Nanobody substitutions against a DUF4286 domain-containing protein

A phenylalanine on a β-strand lay at the centre of the site modelled on this target, a DUF4286 domain-containing protein from Cytophagales. Every structure and every effect on binding described here was computed, not measured.

Target sequence: MILYNETVSVDNTVADEWLQWMKEVHIPTVMETGFFLSNQISRLMHEVANDGTTYAVQYTCRSLDDLEEYQREHASEIDSRHDQRYQGKYVVFRSMLEVVAKDVERK

Starting nanobody: QLQLVESGGGLVQAGGSLRLSCTASGSVLNEGWFRQGPGKEREFVAVIDLQTGNKYYVDSVKGRFTISRDNAKNTLYLQMNSLKSEDTAVYYCAALSASDISRIYWGKGTRVTVSS

A model of the two together, with the target as the first chain:
């Protein structure tokens, strides 16, 4: 299982609007491709004061082959829509991690 | 804590060349160059994805700028050719640390001034 991670620094002037758009439009669009099992968006806490707010947008995928197919078939168009809306207001870095162990919630 | 140190900025005439360097103190997954011109917003210039080797450029620098990396020296380069006055900016190195993928680290920047 692969964790597809996007670390996004968003300009503070648009961060609240960006987060709503991410939750209501972008993340649902990514999930509708059928390549991802789950998603999570988290905000970096205790960040040193700067012009931006940092988020981790994470998707779980069954395999590297599925992630690579998503990247070939969908990523360019989906990422382009985000860029058209927020050009100059964000920075994103992407990484791929293999999930080697995971505990389920206990209670 | 990851540290990024840029160098190679300076004053250059239009049509000239500069090579920027950024040395990282630890392992990185992605690195890129960003710039901020006088009175402008910070803009993306170039990035290299170190997991795939793919390189991406903003349209305004395609064919003039080349991003590259010396892995042995842990150093990112930006070769800037055919410089124009609109390339005048503070250039920043930024990276995603291999040890903390939730945080983007930034250098202090190096100033590039292109005179006519």
């Amino acid at each position: 299982m692969i964790l597809y991670n996007e670390t996004v620094s968003v300009d503070n002037t648009v961060a609240d609007e960006w987060l709503q758009w991410m939750k209501e439009v972008h993340i649902p669009t990514v999930m509708e491709t059928g390549f991802f099992l789950s998603n999570q968006i988290s905000r970096l806490m205790h960040e040193v004061a700067n012009d931006g707010t940092t988020y981790a947008v994470q998707y779980t995928c069954r395999s590297l082959d599925d992630l690579e197919e998503y990247q070939r078939e969908h990523a360019s168009e989906i990422d382009s829509r985000h860029d058209q809306r927020y050009q100059g207001k964000y920075v994103v870095f992407r990484s791929m991690l293999e999930v080697v162990a995971k505990d389920v919630e206990r209670k | 804590q990851l540290q990024l140190v840029e160098s190679g900025g300076g004053l250059v005439q239009a049509g000239g060349s500069l090579r920027l360097s950024c040395t990282a103190s630890g392992s990185v997954l992605n690195e890129g160059w960003f710039r901020q011109g006088p009175g402008k917003e910070r803009e993306f210039v170039a990035v290299i994805d170190l997991q795939t080797g793919n390189k991406y450029y903003v349209d305004s620098v395609k064919g003039r700028f080349t991003i590259s990396r010396d892995n042995a020296k842990n150093t990112l380069y930006l070769q800037m050719n055919s410089l124009k006055s609109e390339d005048t900016a503070v250039y920043y190195c930024a990276a995603l640390s291999a040890s903390d993928i939730s945080r983007i680290y930034w250098g202090k920047g190096t100033r590039v001034t292109v005179s006519s």

Residues were numbered sequentially along each chain, not by an antibody scheme. In the starting model, that phenylalanine, target Phe93, was surrounded by binder Asn30, Phe34, Val47, Ala94, Leu96 and Ile104. Binder Gln51 and Ile101 reached target Met96 and Leu97, respectively, and binder Glu41 formed a salt bridge with Lys89 in a target loop. Each mutant was made from and compared with the reference, the best design so far, beginning with the starting nanobody.

The first mutant combined L29N, N30V, A95I and I101Y. Binder Leu29 and Ala95 had grazed target Ser95 and Phe93, respectively, Asn30 had contacted Phe93 and the Arg94 backbone, and Ile101 had met Asn5, Thr7 and Leu97. Predicted affinity decreased sharply. The nanobody could no longer be placed reliably, and no single substitution could be blamed.

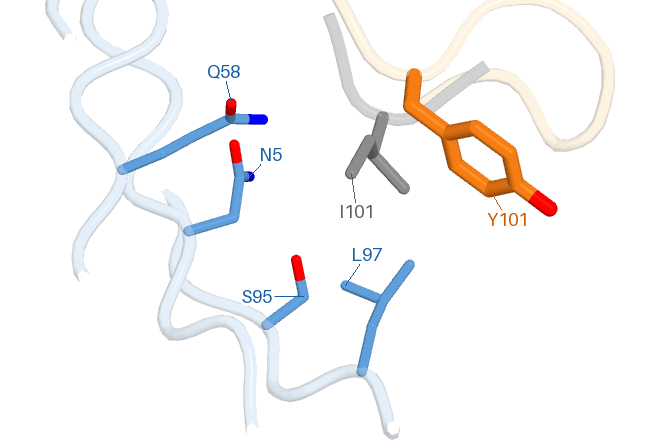
I101Y overlaid on the earlier pose near target Asn5, Gln58, Ser95 and Leu97, with the old side chain gray, the new one orange and target residues blue. Dashes in these pictures mark polar contacts in a single prediction; the text follows the consensus of the predictions, so the two can differ.

D49Y replaced an aspartate that had no consistent contact with the target. The mutant scored above the starting design and became the reference. Binder Tyr49 brushed target Val92, Phe93 and Arg94, suggesting that an aromatic ring reached this partly nonpolar strand better than a short carboxylate did.

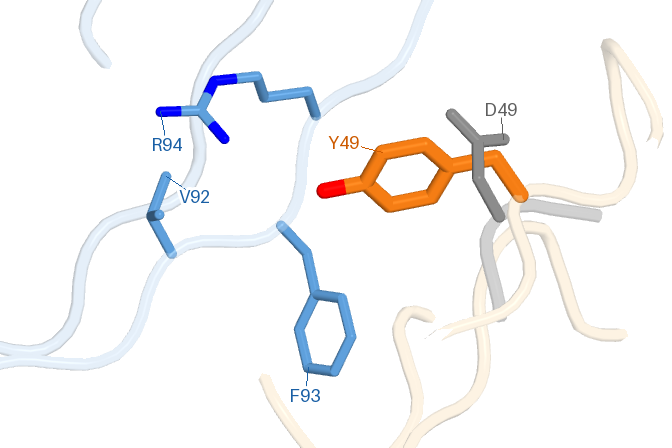
D49Y beside target Val92, Phe93 and Arg94.

G32F, Q51V, A94K and A95K came together. Binder Ala94 had rested against target Phe93, with Gly32 and Ala95 at its fringe, while Gln51 had contacted target Ser95 and Met96. The predicted effect was strongly negative, and no dependable arrangement emerged. Bulk and charge near Phe93 may have contributed, as may the loss of the glutamine.

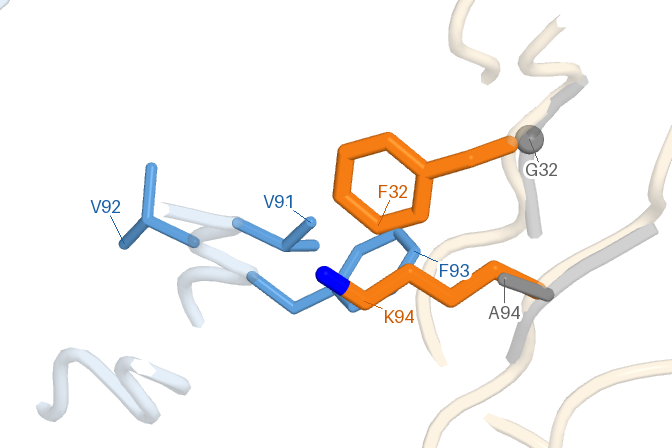
A94K and G32F overlaid on the earlier pose, with target Val91, Val92 and Phe93.

Q51H changed only the glutamine, which had lain against target Ser95 and Met96 and hydrogen-bonded to the Met96 backbone. Predicted binding was much weaker, and the placement became uncertain. A rigid imidazole perhaps could not reproduce the flexible amide's hydrogen-bond geometry.

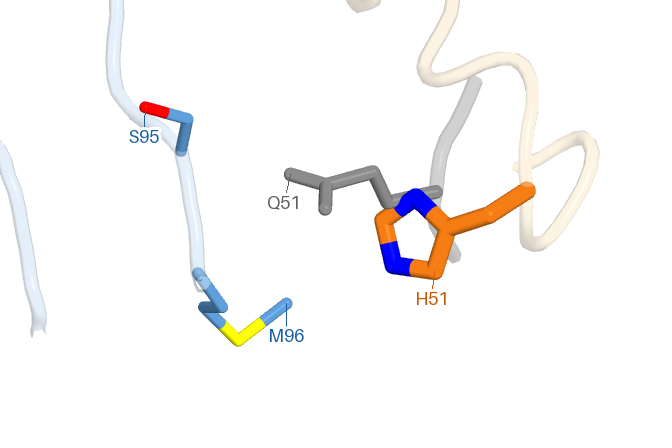
Q51H next to target Ser95 and Met96.

The next mutant carried V28T, V47I, K55I and S102H. Binder Val28 and Lys55 had made no lasting target contact, Val47 had leaned on target Phe93, and Ser102 had skimmed Thr7, Leu44 and Thr54. The modelled interface improved, and all four substitutions were kept. Ile47 stayed on Phe93, while His102 added light contacts with target Asn5, Ala56 and Gln58. Elsewhere, binder Tyr49 gained a hydrogen bond to target Arg94, and binder Glu41 settled against Lys89. Larger side chains at 47 and 102 may have filled space, though neither was tested alone.

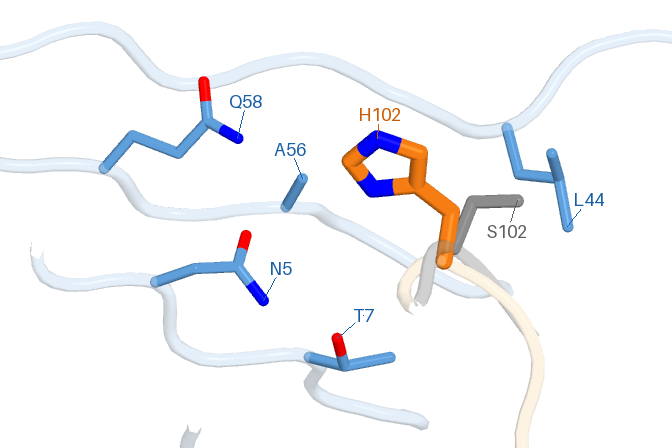
S102H among target Asn5, Thr7, Leu44, Ala56 and Gln58.

N30M replaced the asparagine that sat against target Phe93 and hydrogen-bonded to the Arg94 backbone. This mutant scored far below the reference. Met30 still touched Phe93 but lacked the hydrogen bond, and binder Ile47 lost its contact with the ring, possibly because the longer side chain crowded the cluster.

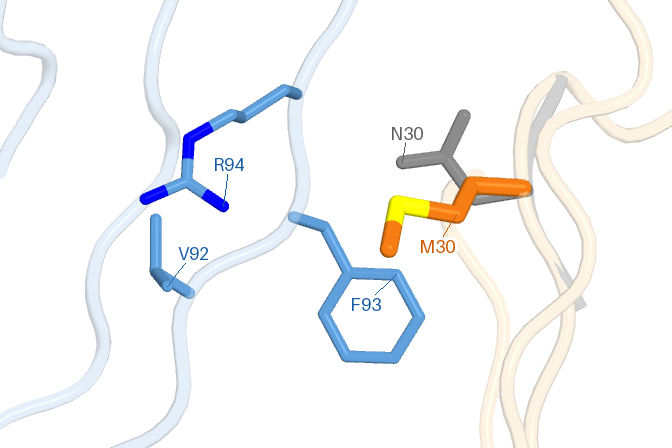
N30M with target Val92, Phe93 and Arg94.

N30A exchanged the same asparagine, with its contacts to target Phe93 and Arg94, for alanine. Predicted affinity increased, and the substitution was carried forward. Ala30 kept the Phe93 contact, while the hydrogen bond from binder Tyr49 moved from the side chain of Arg94 to its backbone. A small residue apparently let the tyrosine take over the asparagine's role.

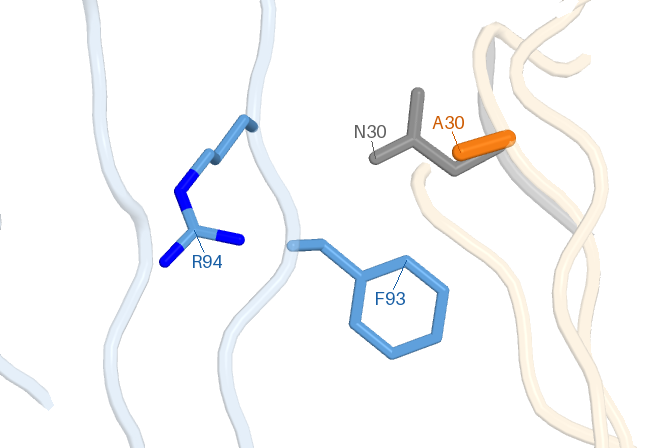
N30A beside target Phe93 and Arg94.

I47V, I101Q, H102N and I104D were then combined. Binder Ile47 had contacted target Phe93, Ile101 had met Thr7 and Leu97, His102 had grazed the patch around Thr7, and Ile104 had covered Thr7, Val91 and Phe93. The modelled interface deteriorated severely, leaving no trustworthy binding geometry. Placing a carboxylate at 104 against a nonpolar surface was a plausible cause, but it was not isolated.

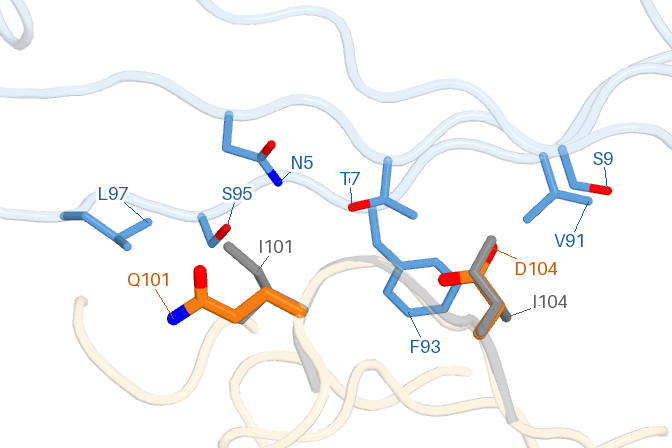
I101Q and I104D overlaid on the earlier pose, with target Asn5, Thr7, Val91, Phe93 and Leu97.

A95V enlarged a binder alanine that only just reached target Phe93. Predicted binding weakened greatly. Val95 still made only marginal contact, and binder Tyr49 lost its hydrogen bond to the target Arg94 backbone, so the branched side chain may have disturbed the nanobody's own packing.

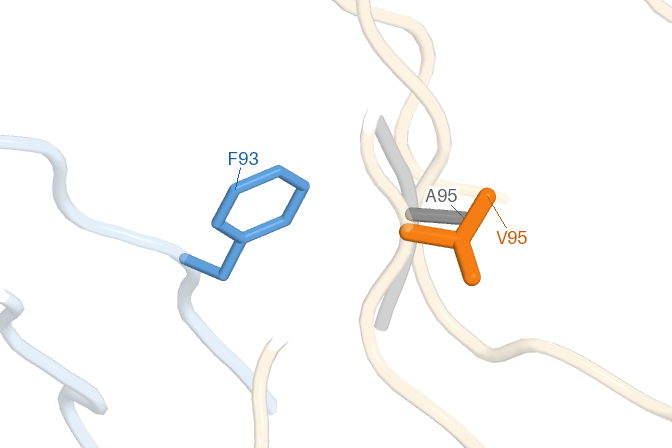
A95V near target Phe93.

I101V shortened the isoleucine that lay on target Leu97 and hydrogen-bonded through its own backbone to target Thr7. Predicted affinity was essentially unchanged, and the reference was retained. Val101 preserved the hydrogen bond but gave up the close fit against Leu97, which therefore seemed dispensable.

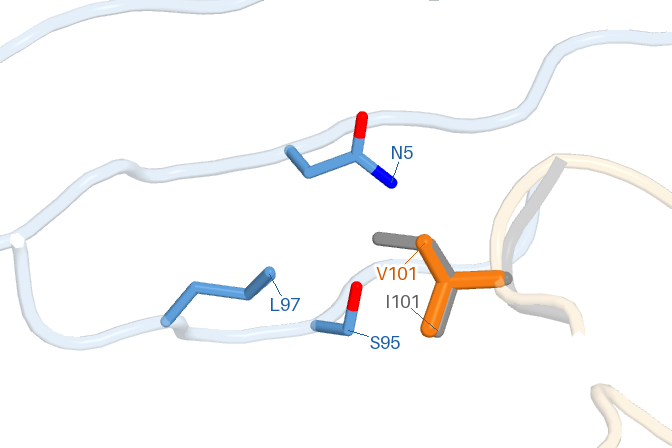
I101V with target Asn5, Ser95 and Leu97.

A30N, I47V, Y49D and H102S restored four starting residues. Binder Ala30 and Ile47 had touched target Phe93, Tyr49 had engaged Arg94, and His102 had lightly covered the patch around Thr7. The predicted effect was large and negative. Asn30 regained its bond to the Arg94 backbone, Val47 stayed on Phe93 and binder Arg103 met target Leu44, but Asp49 hardly reached Arg94 and Ser102 covered less surface. The recovered contacts apparently did not offset the losses.

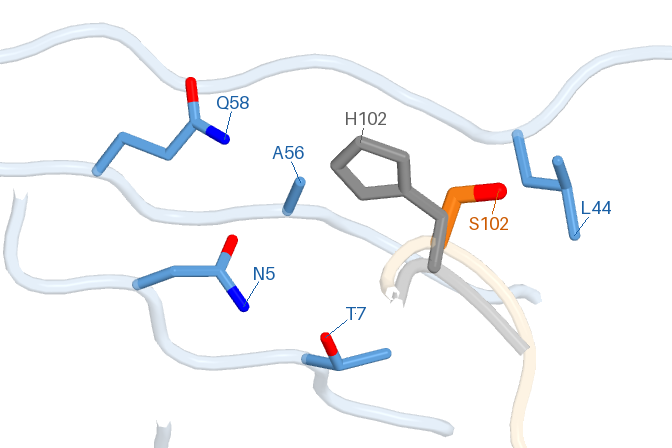
H102S among target Asn5, Thr7, Leu44, Ala56 and Gln58.

I101H put histidine in place of the isoleucine contacting target Thr7 and Leu97. Predicted affinity decreased steeply. Both contacts survived, so they did not explain the result, but binder Tyr49 lost its bond to the target Arg94 backbone. The polar ring may have shifted how the nanobody sat.

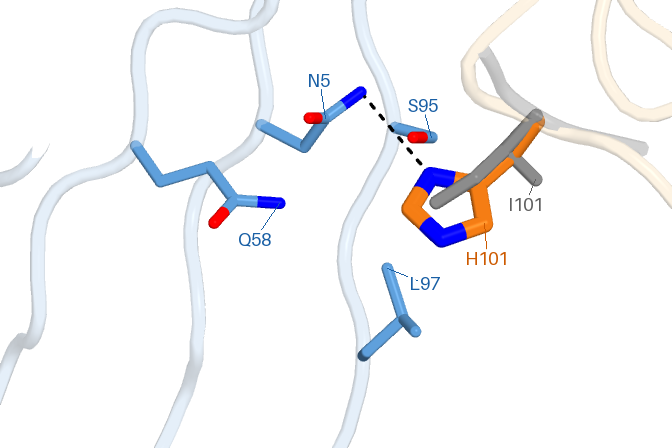
I101H near target Asn5, Gln58, Ser95 and Leu97.

A30Y introduced tyrosine where alanine had rested on target Phe93. The mutant scored far below the reference and had no well-defined position on the target. As with methionine, the result pointed to limited room at binder position 30.

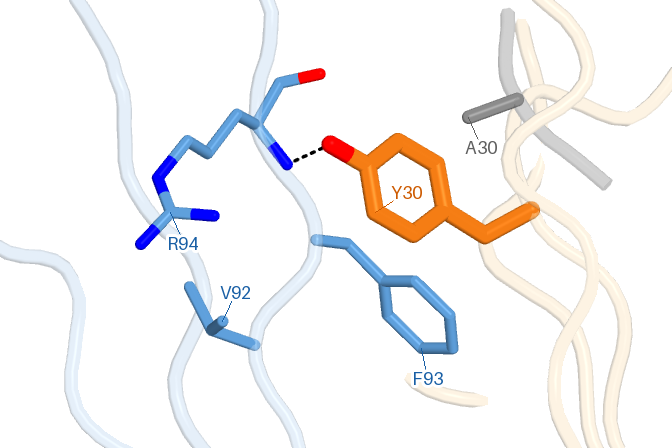
A30Y beside target Val92, Phe93 and Arg94.

Y49D, now on its own, replaced the tyrosine that lay along target Arg94 and bonded to its backbone. Predicted binding was far weaker. Asp49 made only glancing contact with Arg94, and binder Glu41 came away from target Gly88. Reach and packing seemed to matter more here than a charge complementary to the arginine.

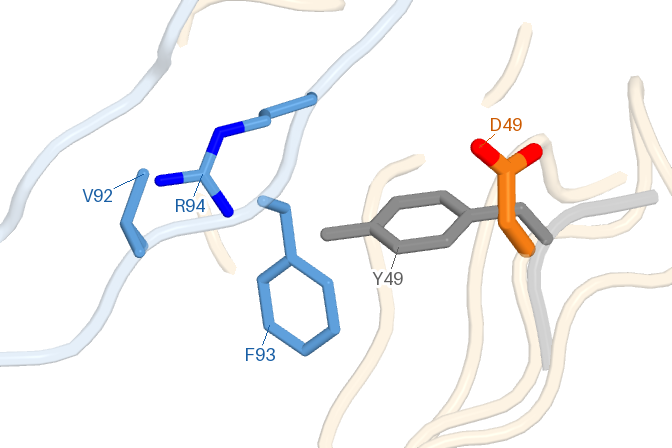
Y49D with target Val92, Phe93 and Arg94.

T52I altered a binder threonine at the edge of target Met96. The predicted effect was neutral, and the substitution was not kept. Ile52 fitted against Met96 and binder Tyr49 against target Phe93, but the contacts did not reveal why this extra packing brought no benefit.

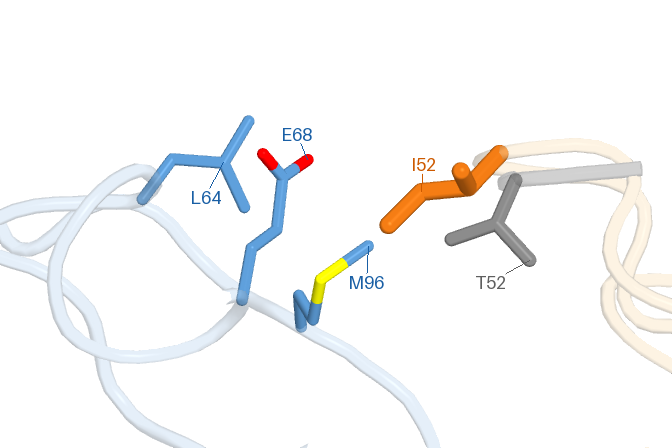
T52I near target Leu64, Glu68 and Met96.

G32P replaced a binder glycine in faint contact with target Phe93. The modelled interface deteriorated badly, and no reliable complex was obtained. Proline restricts the backbone and lacks an amide hydrogen, so it may have distorted the binder surface beneath the ring.

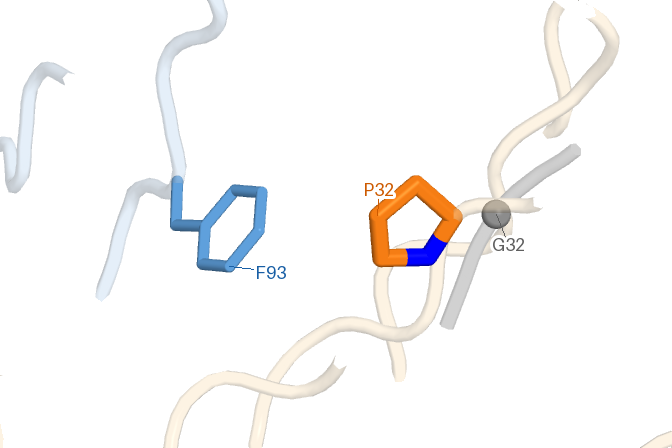
G32P beside target Phe93.

Q51Y exchanged the glutamine that touched target Met96 and hydrogen-bonded to its backbone. Predicted affinity decreased greatly, and the nanobody's position was unresolved. Like histidine, tyrosine probably could not fit a ring where the slender amide had reached the backbone.

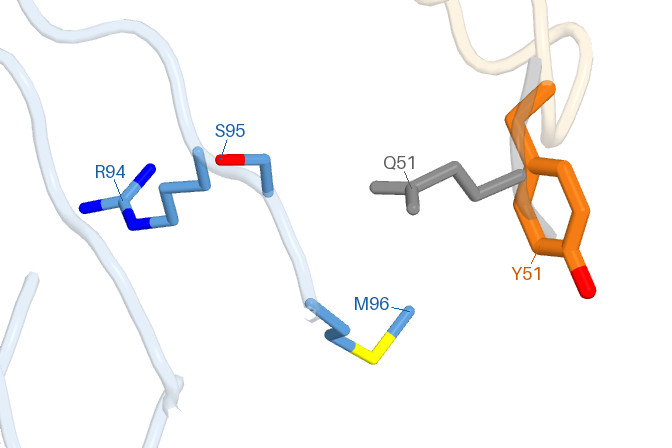
Q51Y with target Arg94, Ser95 and Met96.

The best design overall was the reference established by N30A. It carried V28T, N30A, V47I, D49Y, K55I and S102H, and its confidently modelled interface scored far above that of the starting nanobody.

Final nanobody: QLQLVESGGGLVQAGGSLRLSCTASGSTLAEGWFRQGPGKEREFVAIIYLQTGNIYYVDSVKGRFTISRDNAKNTLYLQMNSLKSEDTAVYYCAALSASDIHRIYWGKGTRVTVSS

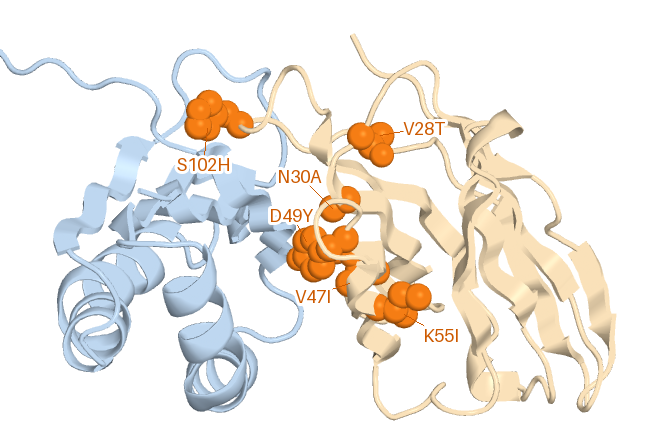
The final complex, with the target pale blue, the binder pale orange and side chains that differ from the start as orange spheres.

The predictions favored a nonpolar enclosure for target Phe93 and nearby Val91 and Thr7, built from binder Ala30, Phe34, Ile47, Ala94, Leu96, Ile104 and Trp106. Around it, the preferred design formed hydrogen bonds from binder Tyr49 and Gln51 to the backbone of target Arg94 and Met96, another from the backbone of binder residue 101 to target Thr7, and a salt bridge from binder Glu41 to target Lys89.

Single substitutions in the binder gave the clearest guidance. The predictions favored small residues at 30, 32 and 95, tyrosine over aspartate at 49, glutamine at 51, and isoleucine or valine at 101, with nothing gained from isoleucine at 52. They disfavored bulk at 30 or 95, proline at 32, rings at 51 and histidine at 101. Adding charge to the enclosure around Phe93 also looked unfavorable, although that evidence came only from combined substitutions.